Our target is a putative tRNA (cytidine(34)-2'-O)-methyltransferase from Actinomycetota, or possibly one domain of it. The site spans helices, strands and connecting loops, and mixes hydrophobic side chains with charges of both signs.

Here is the target: MLSAEKAATTETVTPHLCYYSPRIPGNTGSAIRLCAVTGTILHLVEPLGFNLRDTKLRRAGLDYHDMAHVVLHPNFDNLVESMPNSRIIAFTAHATKLYTEVEYKPTDILLFGPEPGDIPDPMDIMEGPHVAEQVRLPMRPSLRSLNLTNCASIAIYEAWRQLNFAGGR

And here is our starting design, a helical minibinder of 87 residues: MKKKKSKNKKEFMKRILENFVKFFEMIFDDDPDKKIKEEDIKEFVRVVRNALKNNEVYRRFFSDENIEEILKILKKILEKLVEKQKN

Backbone model:
Amino acid sequence: MLSAEKAATTETVTPHLCYYSPRIPGNTGSAIRLCAVTGTILHLVEPLGFNLRDTKLRRAGLDYHDMAHVVLHPNFDNLVESMPNSRIIAFTAHATKLYTEVEYKPTDILLFGPEPGDIPDPMDIMEGPHVAEQVRLPMRPSLRSLNLTNCASIAIYEAWRQLNFAGGR
Amino acid sequence: MKKKKSKNKKEFMKRILENFVKFFEMIFDDDPDKKIKEEDIKEFVRVVRNALKNNEVYRRFFSDENIEEILKILKKILEKLVEKQKN
């Protein structure tokens, strides 16, 4: 019953989520679960900062149903080529436009860069020619940053809210 | 142009197969006490079929016939993995 109902409603009703070169397996594990419960397609652009067999990712309790919503790409060009009619909306702290100021469409791709680290942010991607909009989440002034998947969750649910939570309850 | 698209299609198919094998291994190769049954392979193949058929990224590259070819290859790979586990 539940499987048949879910199969009948597996068409994507939220925008797509994309993590560019994620470095922390726990964030990707949480994103996979988020995407499974929202019917969101998760794009991961290699290189990943971890192996998919990483025990931390497996200990997150992911199953094959959760993984069905995941698409791996060897590079950003592959993502762009596979989604030629999609807008890419980059989430960066440097953007002046708030994430709520975009009118989201199911074909949009919500793009997030890798977690902070020694390697500079990939601004050639995040501010590159394929990005249609750059937006930010508002935050209080702080030395702390919000977890990548918390940001993605907020973004997906705002977009889904605008789409009247289609396909949800 | 067409030759380049055909090479890209074959390369994308290889990556998808590698991707789903990695996911299967991640789920099932973790616990030596956990025996993988034929039903586990059947269920995994069913889930992958649904994902391939309902994902617009995959549908851009693959017809229904291509998807069944991918699933046939995937099933053979997974069956070989299970046979190695018995040894």

Nothing here is measured in a lab: every structure and every effect is a computed prediction. We compare each mutant with the best design so far, which I call the template. Mutations are always in the binder, and our starting template has no reliable placement on the target.

We begin with F12M and E25N, both in helix 1, and the pair is predicted to be harmless, with no real gain either. The new methionine finds no lasting partner, while the asparagine lies against the target's R53. That touch is apparently not enough, and we keep the starting template.

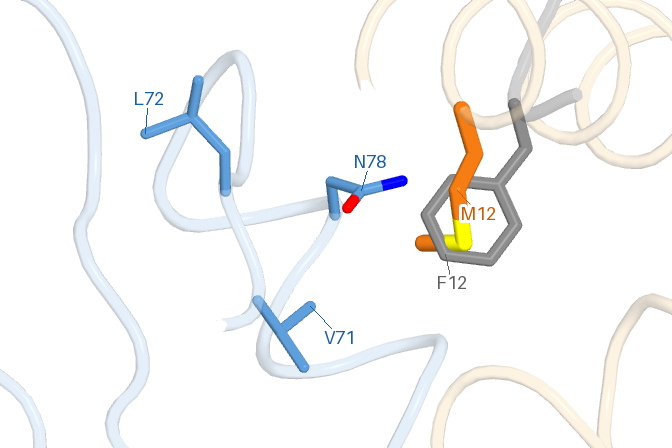
F12M near target residues V71, L72 and N78, with the old side chain in gray, the new one in orange and the target's residues in blue. In every panel, a dashed line is a polar contact in that particular model; the text goes by what most predictions agree on, which may be fewer bonds.

A51M in helix 2, together with R60I in helix 3, is predicted to be harmful. Both mutations make the binder more hydrophobic, but neither template nor mutant settles convincingly on the target, so contacts cannot tell us why.

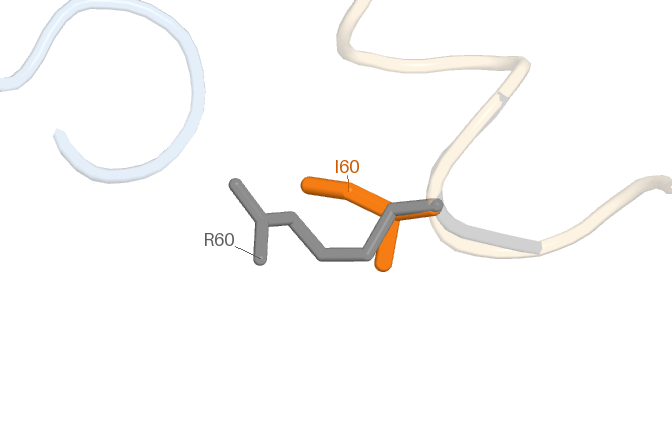
R60I, with the old binder laid onto the new pose and no target residue close enough to draw.

Next is K22D in helix 1, which is predicted to be helpful. The binder now has a defined position, with its aspartate forming a salt bridge to R53 in a target loop. The likely explanation is that lysine would repel this arginine, whereas aspartate attracts it. This mutant becomes the template.

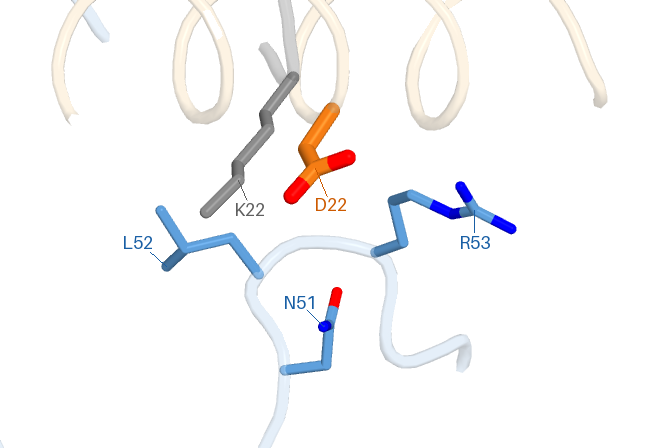
K22D beside the target's N51, L52 and R53.

The prediction for R15M, N19D and A51P together is that they are very harmful. In the template, binder R15 pairs with target E46, binder N19 rests on target L52 and L72, and binder A51 meets target A68. The mutant has no dependable placement. Losing a salt bridge, putting a charge beside leucines and putting proline in helix 2 could each contribute.

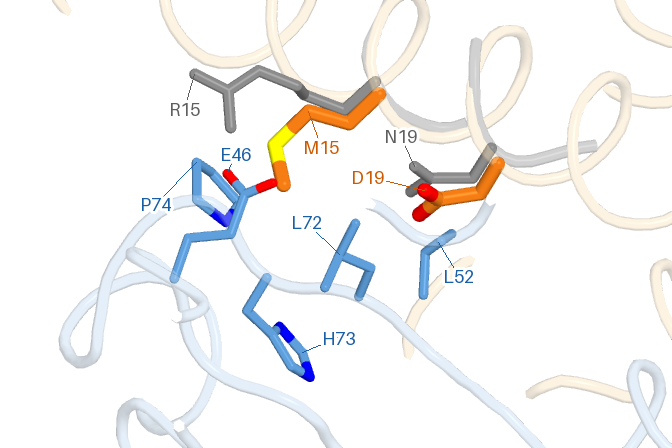
N19D and R15M laid onto the template's pose, near target E46, L52 and L72.

F44L in helix 2, with E56D and Y58E in helix 3, is predicted to be strongly harmful. The original side chains touch target Y64, H16 and V71, respectively. The glutamate also hydrogen-bonds to that histidine, and the tyrosine to the backbone of target V70. With two rings removed and an acid shortened, the binding position becomes uncertain, though we cannot assign the blame to one mutation.

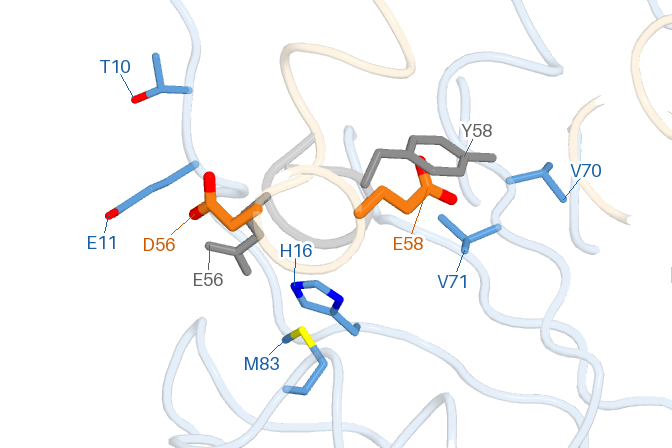
E56D and Y58E laid onto the template's pose, near target H16, V70 and V71.

Now take V57H in helix 3, a mutation predicted to be harmful. The valine sits against H43 and V71 on the target's strands. Histidine is larger and more polar, and either property might explain why the mutant cannot be placed reliably.

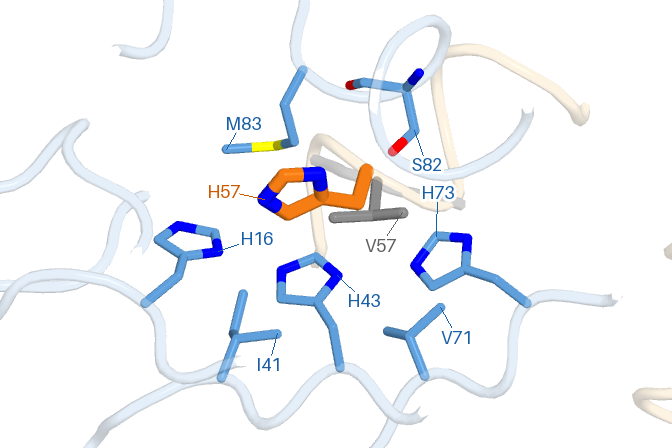
V57H laid onto the template's pose, among target I41, H43, V71 and M83.

At the same position, V57L is predicted to be very harmful. Again, the valine's fit against target H43 and V71 gives way to an uncertain arrangement. Since leucine is still hydrophobic, polarity cannot account for both results, and I infer that there is little room here.

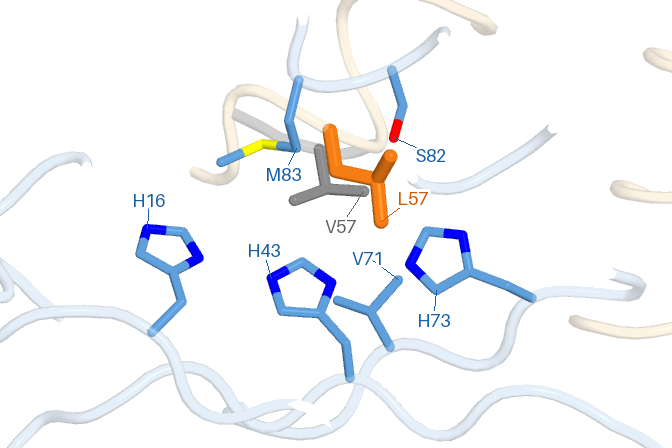
V57L with target H43, V71, H73 and M83.

Two mutations in helix 1, R15Y and I27F, are together predicted to be helpful. The tyrosine trades the salt bridge to target E46 for a hydrogen bond, lies along target L72, H73 and P74, and bonds to the H73 backbone. At position 27, isoleucine reaches only target Y64, while phenylalanine also reaches R58, L62, D63 and M67. Both rings plausibly cover more surface, and both enter the template.

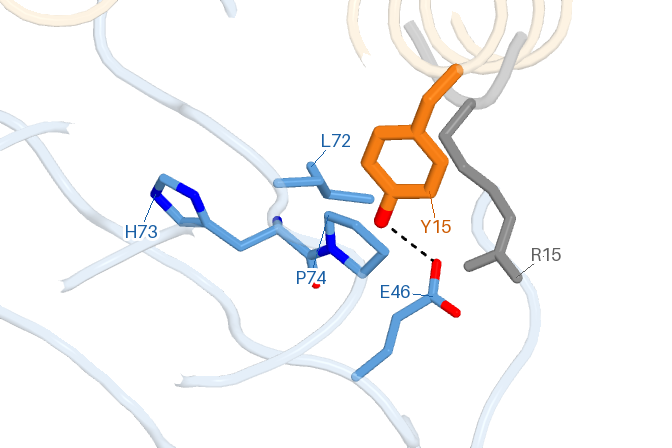
R15Y alongside target E46, L72, H73 and P74.

Combining F23I, F28V and R59I is predicted to be harmful. In helix 1, position 23 keeps target M67 but loses L52, and position 28 lets go of target Y64. Position 59 in helix 3 has no regular partner before or after. The smaller, branched side chains probably fall short of surfaces that the rings reach.

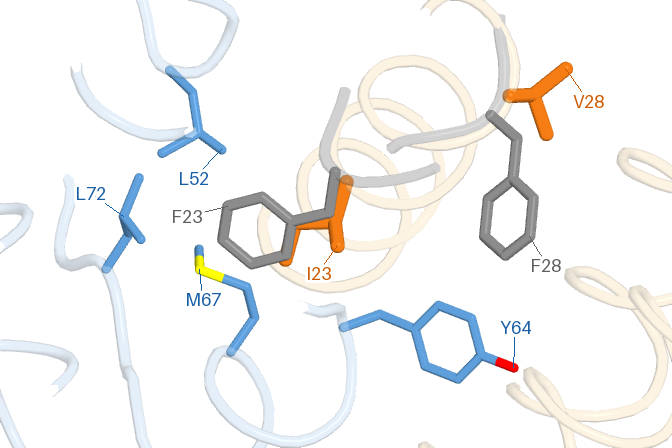
F23I and F28V near target L52, Y64, M67 and L72.

On its own, F27S is predicted to be harmful. Of the broad target patch under the phenylalanine, serine retains only Y64. A new salt bridge from binder D29 to target R53 does not make up the difference. This suggests that the ring matters in its own right, by covering the patch's nonpolar surfaces.

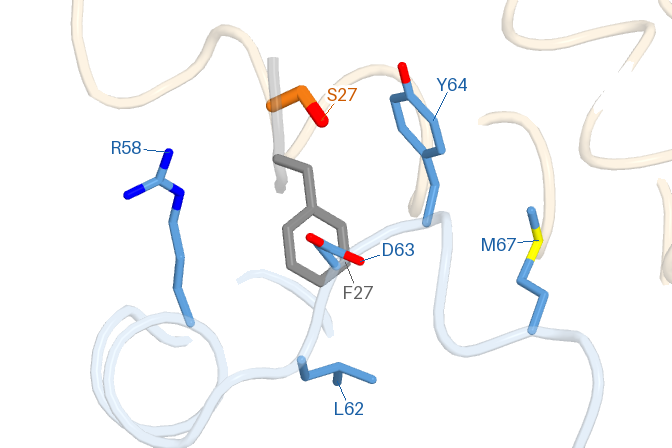
F27S surrounded by target R58, L62, D63, Y64 and M67.

K5G, M26L and V57A come together, and the mutant is predicted to be very helpful. Position 5 has no consistent contact either way. Leucine at 26 keeps methionine's contacts with target R53, L57 and R58, adds T55, and gains a backbone hydrogen bond to R58. Alanine at 57 keeps target V71 and exchanges I41 and H43 for M83.

Nearby, binder E56 moves from target H16 to M83, and binder Y58 bonds to the backbone of target L72. A smaller residue at 57 may let helix 3 settle differently, consistent with the histidine and leucine results, but we cannot divide the credit. All three mutations join the template.

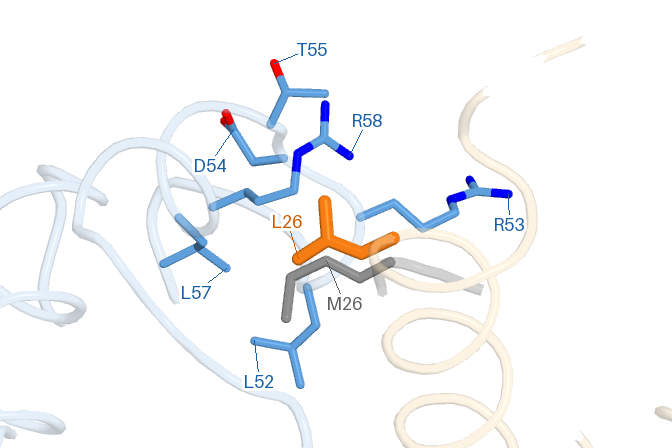
M26L beside target R53, T55, L57 and R58.

Back in helix 2, F44A is predicted to be harmless. The phenylalanine touches target M67, whereas alanine touches Y64, and binder E43 swaps a hydrogen bond with target Y64 for contact with H65. This ring seems dispensable, but removing it brings no clear gain, so the template keeps F44.

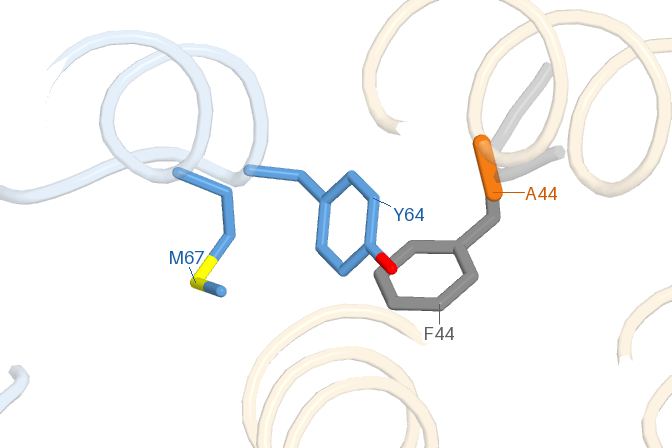
F44A next to target Y64 and M67.

Pair F12M with F44H, and the result is predicted to be strongly harmful. Methionine preserves the contacts of position 12 with target P74 and N78. Histidine loses target M67 without a replacement, and binder E43 loses its hydrogen bond to target Y64. That bond also disappears with F44A, so it is a poor explanation. A polar ring may be unwelcome at 44, or methionine may fit less well at 12 in this template.

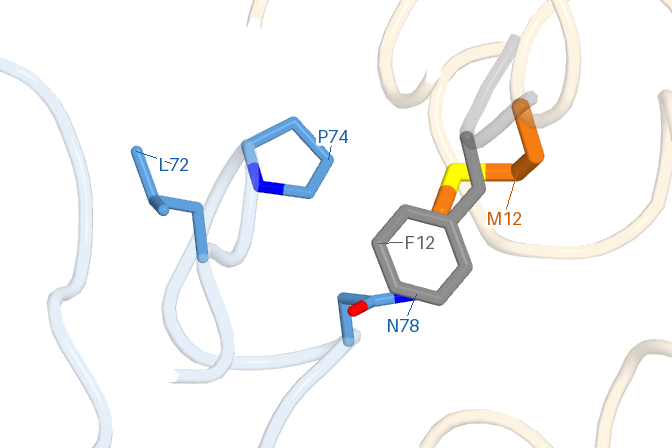
F12M near target L72, P74 and N78.

The single mutation Y58L is predicted to be very harmful. The tyrosine lies on target V71 and hydrogen-bonds to the backbone of L72, in the same strand. With leucine, the binder has no clear placement. Hydrophobicity alone seems insufficient: the position probably needs the ring, its hydroxyl, or both.

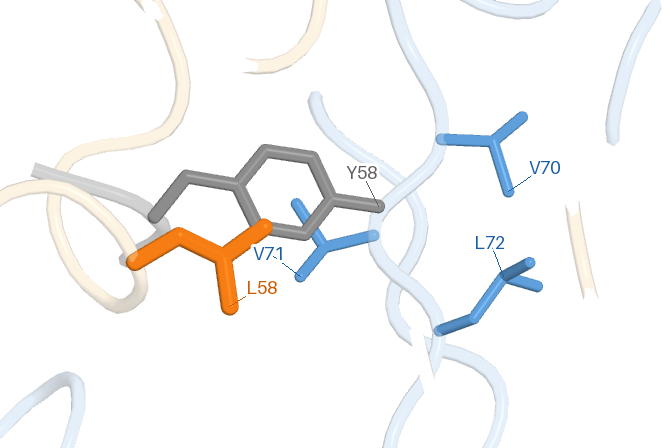
Y58L laid onto the template's pose, beside target V70, V71 and L72.

E25D and L26I, neighbours in helix 1, are jointly predicted to be harmful. The shorter acid keeps its salt bridge to target R53. Isoleucine, however, touches only target L52 and R53, giving up T55, L57 and R58, including the backbone hydrogen bond. Binder N19 also slips off target L52. I suspect isoleucine's branching close to the backbone, although the two mutations are not tested separately.

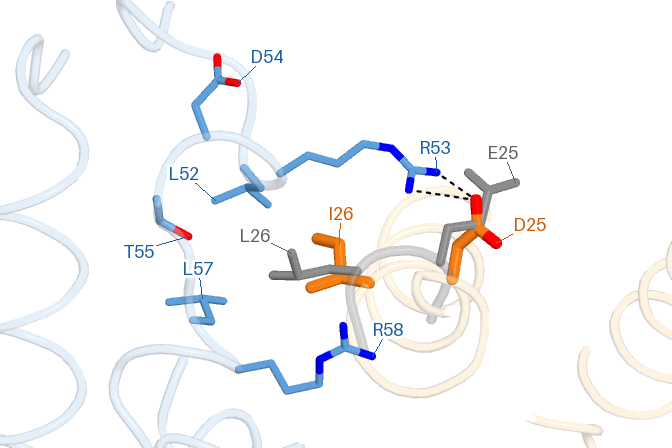
L26I and E25D with target L52, R53, T55, L57 and R58.

For F12E, the effect is predicted to be severely harmful. Phenylalanine rests against target P74 and N78. Glutamate hydrogen-bonds to N78, but loses the proline and brings a negative charge close to target E81. Binder Y58 also loses its bond to the target backbone. Repulsion and lost packing probably outweigh the new hydrogen bond.

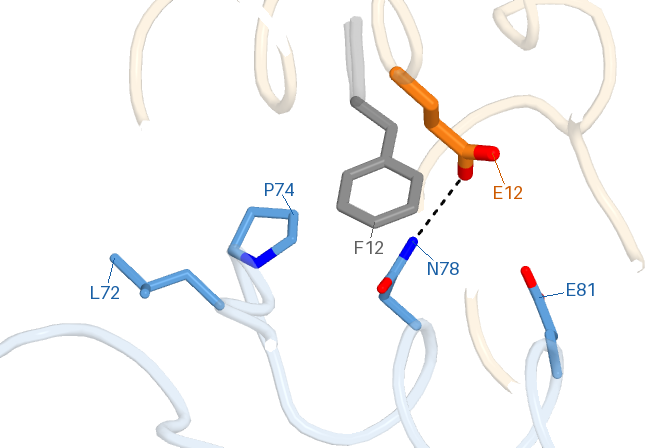
F12E among target L72, P74, N78 and E81.

Further along helix 1, N19T is predicted to be helpful. Asparagine touches target L52 and L72, and threonine only L52, so the local contacts do not explain the gain. Around it, binder E11, F12 and F23 pick up target P74, V71 and V70, respectively, while F12 leaves P74 and binder Y15 loses its hydrogen bond to target E46. Perhaps a compact, less polar side chain seats the helix better. We carry T19 into the template.

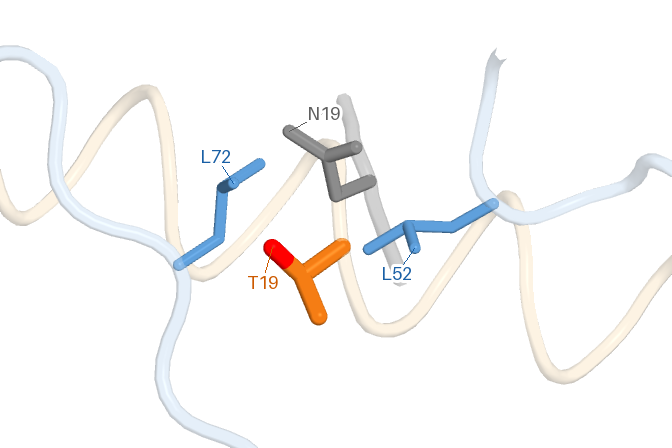
N19T beside target L52 and L72.

V47A in helix 2 with E56N in helix 3 is predicted to be harmful. Alanine keeps target Y64 but loses H65. Position 56 leaves target M83 to touch T9 and hydrogen-bond to the backbone of T10. The helix 1 contacts gained with N19T also disappear, which suggests that the effect spreads across the interface. The template stays as it is.

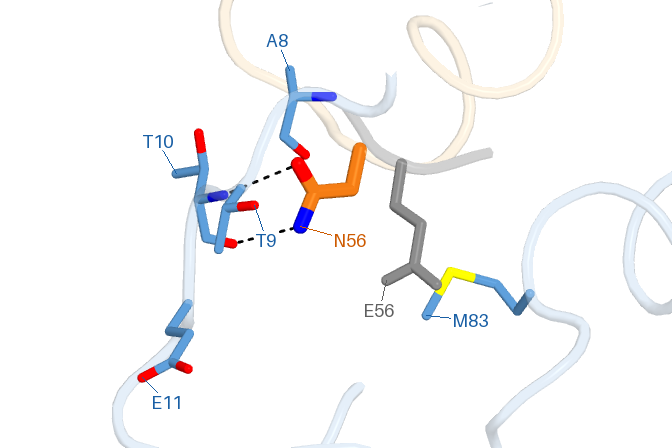
E56N near target T9, T10, E11 and M83.

So our best design is the template that emerges from N19T. It carries K5G, R15Y, N19T, K22D, M26L, I27F and V57A, and is predicted to be far better than the start, with a confidently modelled interface.

Its sequence is: MKKKGSKNKKEFMKYILETFVDFFELFFDDDPDKKIKEEDIKEFVRVVRNALKNNEAYRRFFSDENIEEILKILKKILEKLVEKQKN

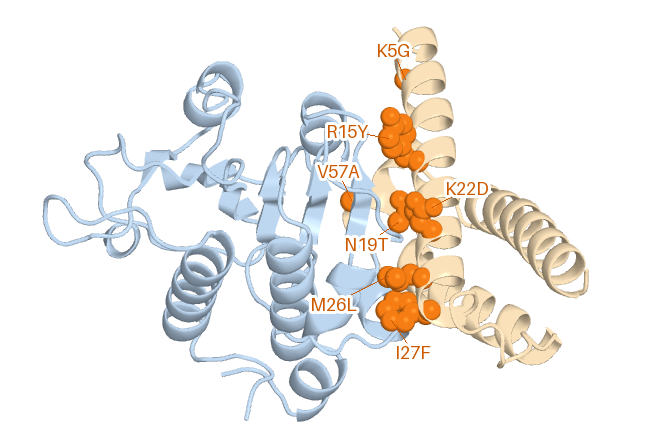
The whole final complex, with the target in pale blue, the binder in pale orange and the side chains that differ from the start as orange spheres.

What, then, does this target want? Along binder helix 1, the predictions favor acids facing the target's arginines: D22 above all, joined by E25 at target R53, with D30 in the following loop meeting target R58. They favor aromatic rings at 12, against target V71 and N78, and at 27, over the patch around target L62, Y64 and M67. At 19 they prefer threonine to asparagine. Binder Y15, F23, L26 and F28 also look useful, though that evidence comes from combined mutations.

In helix 3, the predictions favor tyrosine at 58, where it lies on a target strand and bonds to its backbone, at V70 in the final model. Next door, 57 appears best kept small. In helix 2, V47 and A51 meet the target helix bearing Y64, H65 and A68, while position 44 tolerates alanine.

The predictions argue against placing like charges together, as with lysine at 22 or glutamate at 12, against adding bulk at 57, and against removing the rings at 27 and 58. Even a swap between similar hydrophobic residues deserves care, because this surface appears to select for shape as well as chemistry.